DUF4286 domain-containing protein from Endozoicomonas, target sequence: MIYEVNCMIPASRRDEFLGWLELHVKQLLRIDGFEDATISCLNEDERLPDEHAGFCVQYFLKDSSSFDHYLQEHASTMRQDGLNRFGSDLKIYRRLLSSPVFSSQ
Starting parent sequence, a nanobody numbered sequentially along the chain: QVQLVESGGGLVQPRGSLRLSCAASGFFEDVLGYSWYRQAPGKEREMVSTITVEGDITNYSDSVKGRFTISRDNAKNTVYLHMNSLKPEDTAVYYCNAFVLDEDPWGQGTQVTVSS

Predicted starting complex, target first:
């Protein structure tokens, strides 16, 4: 299962945000069932405003019950951290993706 | 999009009780859960309690466990926070929030003041 989090921040805060985001992702990777994560830059996205930077985080979870555990035990606290630091400057949208239906490896 | 409106705040004496309400309206198909947060003057916003939409699984911060109870009334699309044994340190603006796959909606907040 993939938990995808797309973050958008004013360009003036890009480096501050990316530095925080890397540490934040490492914290989520300590949660049971979070196996790996990637951070990619958003190059083209309909929801990305002018003068903003975008980052796509993909968390690779063991299963859907790992996401349910995250939702129950951790999600509100982890979201609180980003909200307290960046406030209304941070815009987020999310996707939940199942296991791949095709992989070349 | 979900819209949230809090109510039920007020002035209360120590060891008193209050019930906060969060009325939800709009499109609910993306909502995974609801949360109560609070923010005291000069402090950061902190999680108080959460409830999942699927299974009504609850969680509480250590500072409120045993005193506060979160619940939902599905028929009214309302989330409640039952606050008992209130202390002066519970004085804060209380915010309702929804965890959605789109942008997370917040209410405007409701003030709770516990007098000494």

Everything reported here, structures and binding effects alike, was computed; nothing was measured.

Design 1: F99E

Applied to this binder, F99E was predicted to be strongly detrimental to binding the target, and the parent sequence was kept. F99 sat in CDR3, where its aromatic ring packed on the target's L71, A75, R79 and R94. With E99 the model no longer settled on a dependable placement. Losing the ring's greasy contact with L71 and A75 may have been costly. Even so, a negative charge had two arginines nearby to pair with, so the contacts do not fully explain the result.

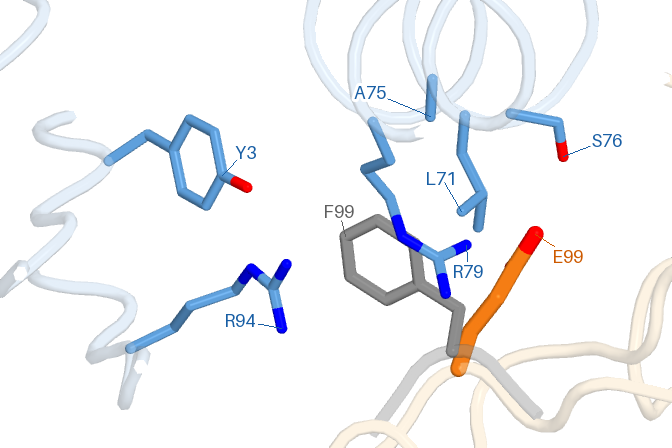
F99E with the target's L71, A75, R79 and R94; the old side chain is gray, the new one orange and the target's residues blue. Throughout, dashed lines are the polar contacts of just the one model drawn; the discussion ignores those that don't recur across predictions.

Design 2: I57L

Note: I57L was expected to strengthen the complex with the target, and it was carried into the parent sequence. I57 lay in CDR2 and packed on the target's Q72, and L57 packed on the same residue. The differences appeared around it. T50 gained an H-bond to S76, the backbone of T58 gained one to Q72, and the side chain of N59 gained one to the backbone of E73. Leucine is as greasy as isoleucine but shaped differently, which may have let CDR2 settle more closely.

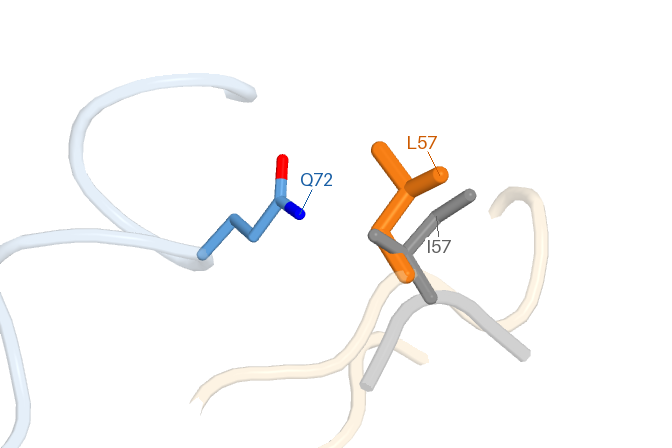
I57L in CDR2, shown with the target's Q72.

Design 3: L32W and D104Y

The L32W, D104Y form of the binder was predicted to grip the target far less tightly, so neither mutation was kept. In the parent sequence, L32 of CDR1 packed on the target's F67 and L71, while D104 of CDR3 formed salt bridges with R79 and R94. Neither W32 nor Y104 was given a reliable position. Tyrosine carries no negative charge to offer the two arginines, a likely part of the loss. The mutations were made together, so their shares cannot be separated.

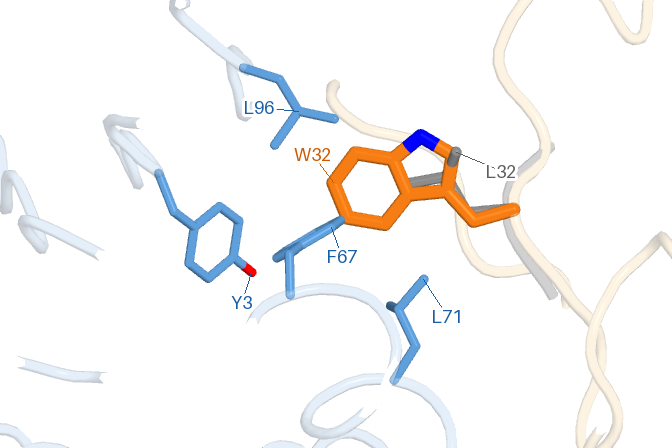
L32W laid onto the parent's pose, near the target's F67 and L71.

Design 4: D102Y

Applied to this binder, D102Y was predicted to be severely detrimental to binding the target, and it was dropped. D102, in CDR3, formed a salt bridge with the target's R47 and also a backbone H-bond to it. No trustworthy arrangement was found for Y102. Tyrosine is larger and uncharged, so the likeliest reason is that R47 lost its negatively charged partner.

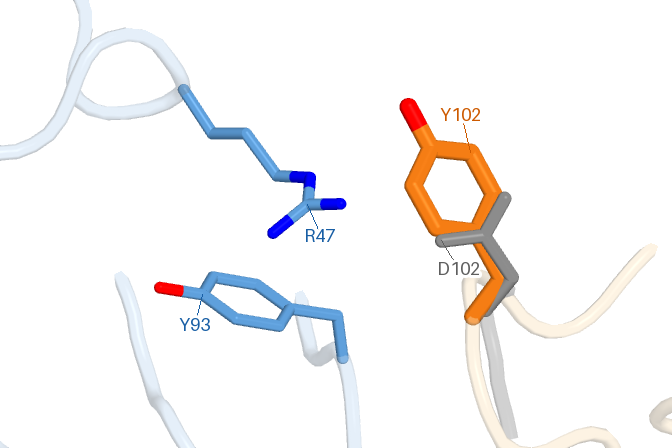
D102Y in CDR3, shown with the target's R47 and Y93.

Design 5: T50P and L101T

Note: T50P together with L101T was expected to weaken the complex with the target greatly, and the parent sequence stood. T50 of CDR2 made an H-bond to the target's S76. L101 of CDR3 packed on R94 and L96 and shared a backbone-backbone H-bond with R94. The model was unsure where P50 and T101 belonged. Proline has no hydroxyl with which to replace threonine's H-bond, and threonine is smaller and more polar than leucine. Either change could have hurt, and this design does not tell them apart.

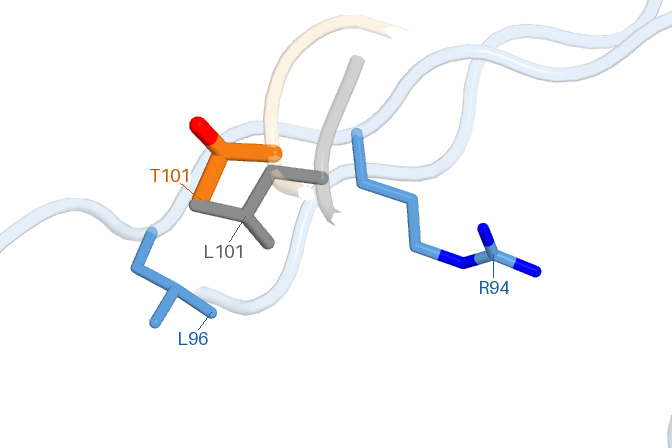
L101T in CDR3, shown with the target's R94 and L96.

Design 6: E103G

The E103G form of the binder was predicted to grip the target much more tightly, and G103 joined the parent sequence. E103, in CDR3, had made only slight contact with the target's I92. G103 formed a backbone-backbone H-bond with I92, and neighboring D102 now also packed on Y93. There was a price: D104 lost its salt bridge with R94, though it kept the one with R79. With no side chain at position 103, the loop could probably come closer to the target's strand.

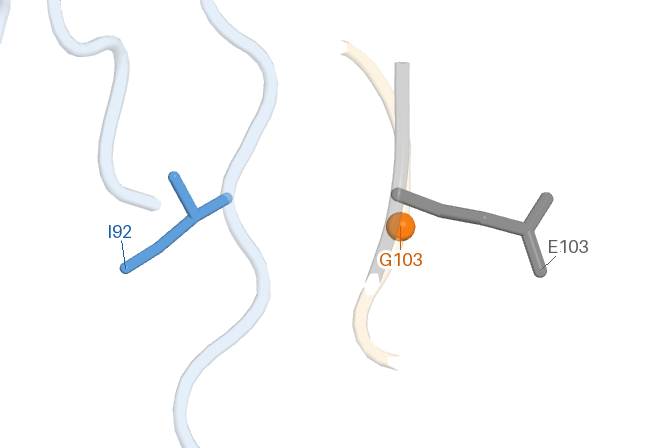
E103G in CDR3, shown with the target's I92.

Design 7: F99L and D102F

Applied to this binder, F99L with D102F was predicted to be highly detrimental to binding the target, so both were left out. F99 packed on the target's L71, A75, R79 and R94, while D102 held a salt bridge with R47 and packed on Y93. The modelled position of the altered loop could not be relied on. Phenylalanine at 102 has no charge to pair with R47, a plausible cause. What F99L contributed is unknown, because it was not tried alone.

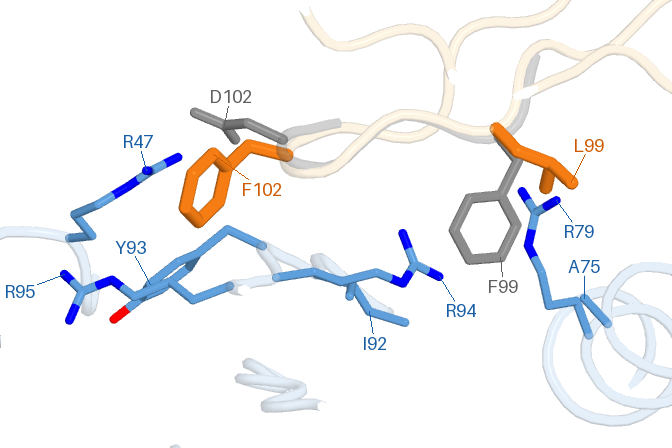
F99L and D102F laid onto the parent's pose, near the target's R47, R79, Y93 and R94.

Design 8: D104W

Note: D104W was expected to weaken the complex with the target, and D104 was retained. In the parent sequence, D104 of CDR3 formed a salt bridge with the target's R79. W104 came with a different pose, in which it packed on Q27, T77, M78 and D81 and made H-bonds to Q27 and D81. The large aromatic ring found plenty to touch, but it could not replace the charge pairing with R79, which may be why the new arrangement ranked lower.

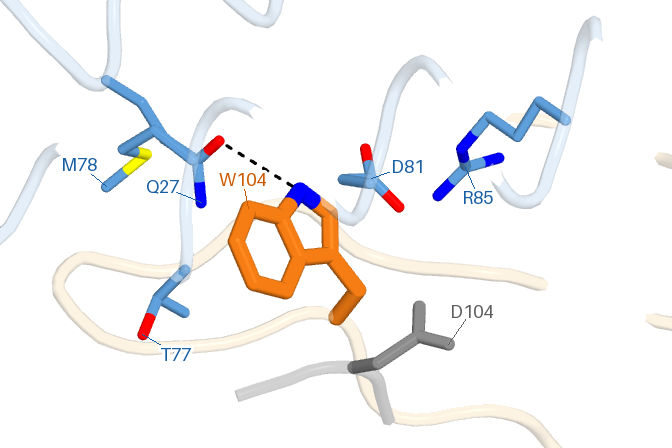
D104W in its new pose, with the old binder laid over it, near the target's Q27, T77, M78 and D81.

Design 9: N59L and A98E

The N59L, A98E form of the binder was predicted to grip the target far less tightly, and the parent sequence remained in place. In CDR2, the side chain of N59 made H-bonds to the backbone of the target's Q72 and E73. A98, in CDR3, merely brushed R79. Neither replacement was placed with any certainty. Leucine's side chain cannot form H-bonds, so the loss at position 59 is a reasonable suspect, but A98E was present too and its effect was not isolated.

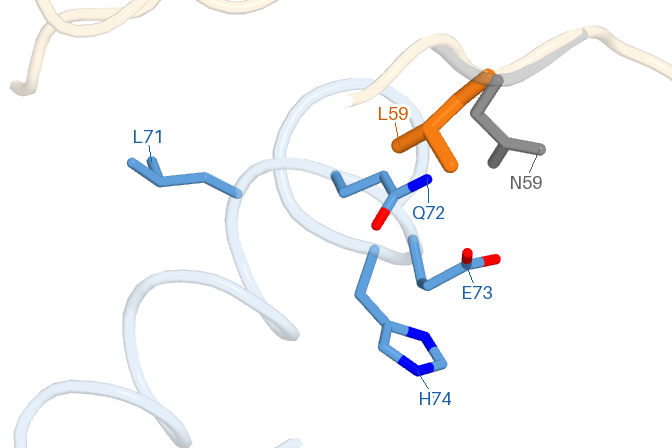
N59L laid onto the parent's pose, near the target's Q72 and E73.

Design 10: G103D

Applied to this binder, G103D was predicted to be detrimental to binding the target, and G103 stayed. The glycine had shared a backbone-backbone H-bond with the target's I92. D103 lost it and made only a marginal contact with R94, while D102 stopped packing on Y93. As with the original E103, a side chain at this CDR3 position probably kept the loop from sitting as close.

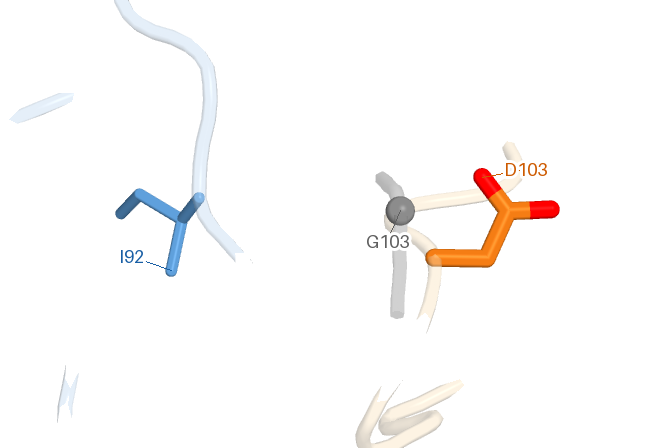
G103D in CDR3, shown with the target's I92.

Design 11: F99E and V100S

Note: F99E combined with V100S was expected to strengthen the complex with the target, and both entered the parent sequence. F99 had packed on the target's L71, A75, R79 and R94. E99 formed salt bridges with R79 and R94 and an H-bond to Y3. S100 kept the backbone H-bond to R94 that V100 had made, and D104 regained its salt bridge with R94. Some packing was lost: L32 on F67, R45 on L83 and D102 on Y93. The new charge pairing probably outweighed this. F99E had failed alone in the starting sequence, but this design also had V100S, L57 and G103, so the credit cannot be assigned.

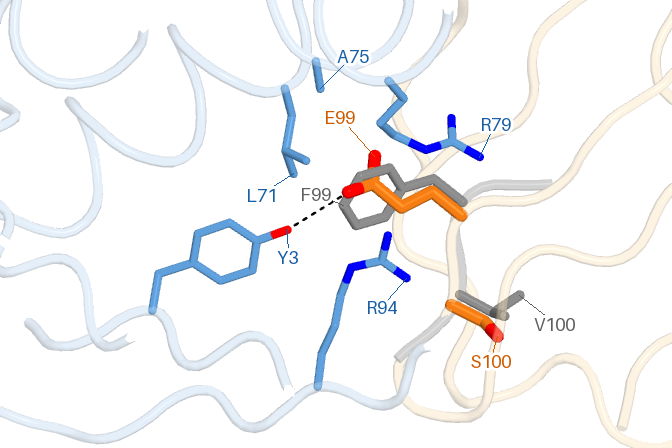
F99E and V100S in CDR3, shown with the target's Y3, R79 and R94.

Design 12: L101F

The L101F form of the binder was predicted to grip the target less tightly, so L101 was kept. L101 packed on the target's R94 and L96 and shared a backbone-backbone H-bond with R94. F101 preserved all of this and added packing on R95, so contact at the site itself does not account for the drop. The larger ring may have disturbed the fit elsewhere: E54 of CDR2 now lay close to the target's D68, which carries the same negative charge.

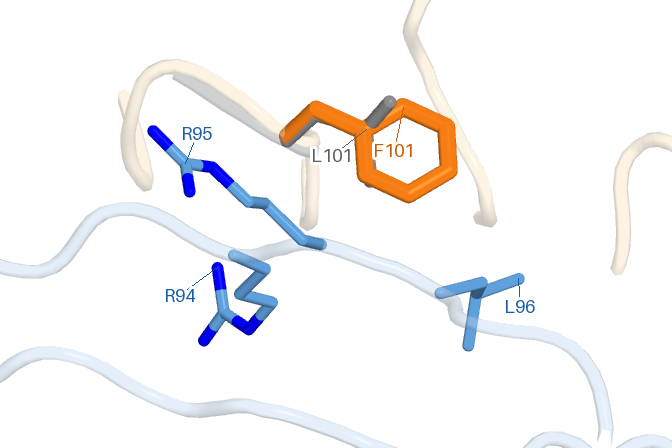
L101F in CDR3, shown with the target's R94, R95 and L96.

Design 13: S100P

Applied to this binder, S100P was predicted to be profoundly detrimental to binding the target, and it was discarded. S100 of CDR3 met the target through its backbone, with an H-bond to R94. The model offered no firm placement for P100. Proline restricts the backbone, which probably matters where the backbone itself makes the contact.

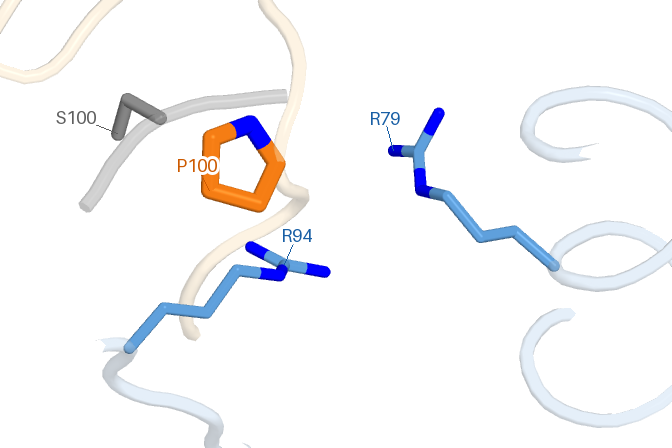
S100P laid onto the parent's pose, near the target's R79 and R94.

Design 14: T58N

Note: T58N was expected to leave the complex with the target essentially unchanged, and the parent sequence kept T58. The backbone of T58, in CDR2, made an H-bond to the target's Q72, and the backbone of N58 did the same. Neighboring N59 gained some packing on E73. Because the contact ran through the backbone, exchanging one polar side chain for another probably mattered little.

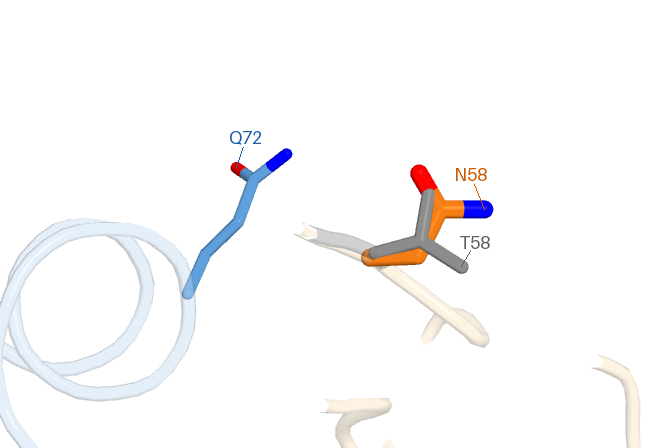
T58N in CDR2, shown with the target's Q72.

Design 15: G103K

The G103K form of the binder was predicted to grip the target far less tightly, and G103 was again retained. In this parent sequence the glycine only grazed the target's I92 and R94. K103 could not be positioned with confidence. Lysine's long side chain probably had no room where the loop ran close to the target.

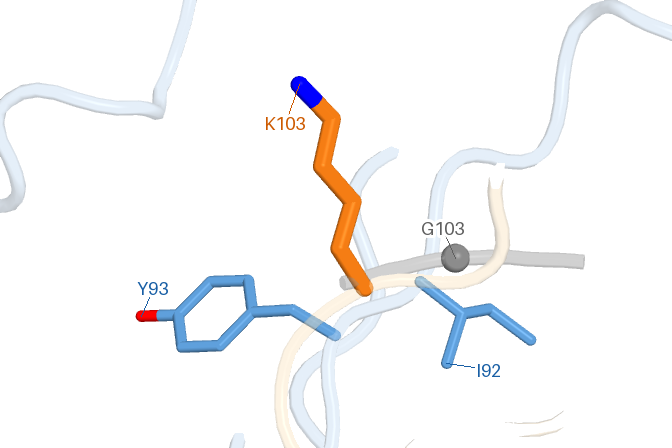
G103K in CDR3, shown with the target's I92 and Y93.

Design 16: L32F and L101W

Applied to this binder, L32F with L101W was predicted to be severely detrimental to binding the target, and neither was adopted. F32 still packed on the target's L71, as L32 had. W101 kept the backbone-backbone H-bond with R94 and the packing on R94 and L96, and added F67 and R95. However, the pose shifted. Y37 and M47 no longer packed on S76, and R45 lost its backbone H-bond to N84. The added bulk probably pushed the framework out of place, though which ring was responsible cannot be said.

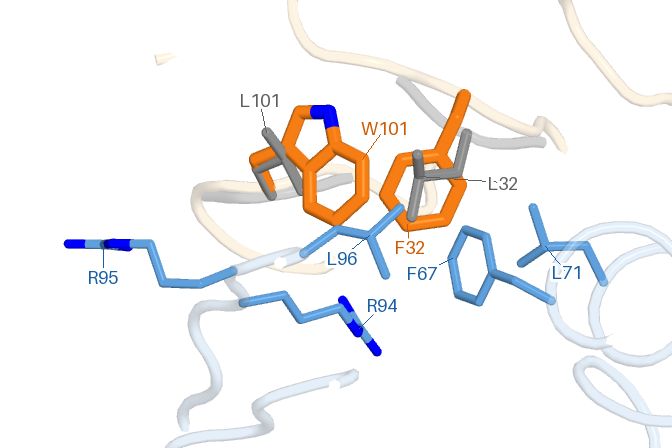
L32F and L101W, shown with the target's F67, L71, R94, R95 and L96.

The best design overall was the parent sequence from design 11, with I57L, F99E, V100S and E103G, predicted to bind far better than the starting sequence: QVQLVESGGGLVQPRGSLRLSCAASGFFEDVLGYSWYRQAPGKEREMVSTITVEGDLTNYSDSVKGRFTISRDNAKNTVYLHMNSLKPEDTAVYYCNAESLDGDPWGQGTQVTVSS

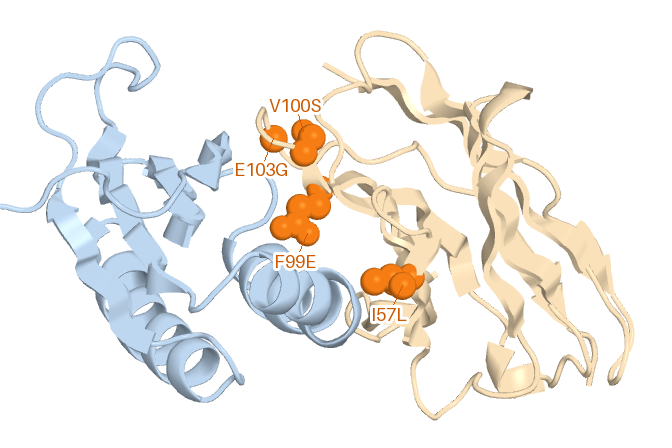
The whole final complex, with the target pale blue, the binder pale orange and the side chains that differ from the start as orange spheres.

What this target wants from a binder

The predictions favor a CDR3 that brings negative charge to the target's arginines. D102 pairs with R47, and D104 with R79 and R94; every aromatic replacement tried at either position ranked lower, though some came with a second mutation. E99 can also serve R79 and R94, but it was favored only alongside V100S in a later parent sequence.

Position 103 is best left as glycine, since E, D and K all ranked lower there. Position 100 needs a backbone free to reach R94, which argues against proline. Position 101 suits a medium-sized greasy side chain: F was worse by itself, while T and W failed only in combination.

In CDR2, L57 is favored over I57 against Q72, and N59 appears useful for its H-bonds to the target's backbone, although N59L was never tested alone. Position 58 tolerates T or N. In CDR1, L32 suits the greasy patch at L71, and larger rings there remain doubtful.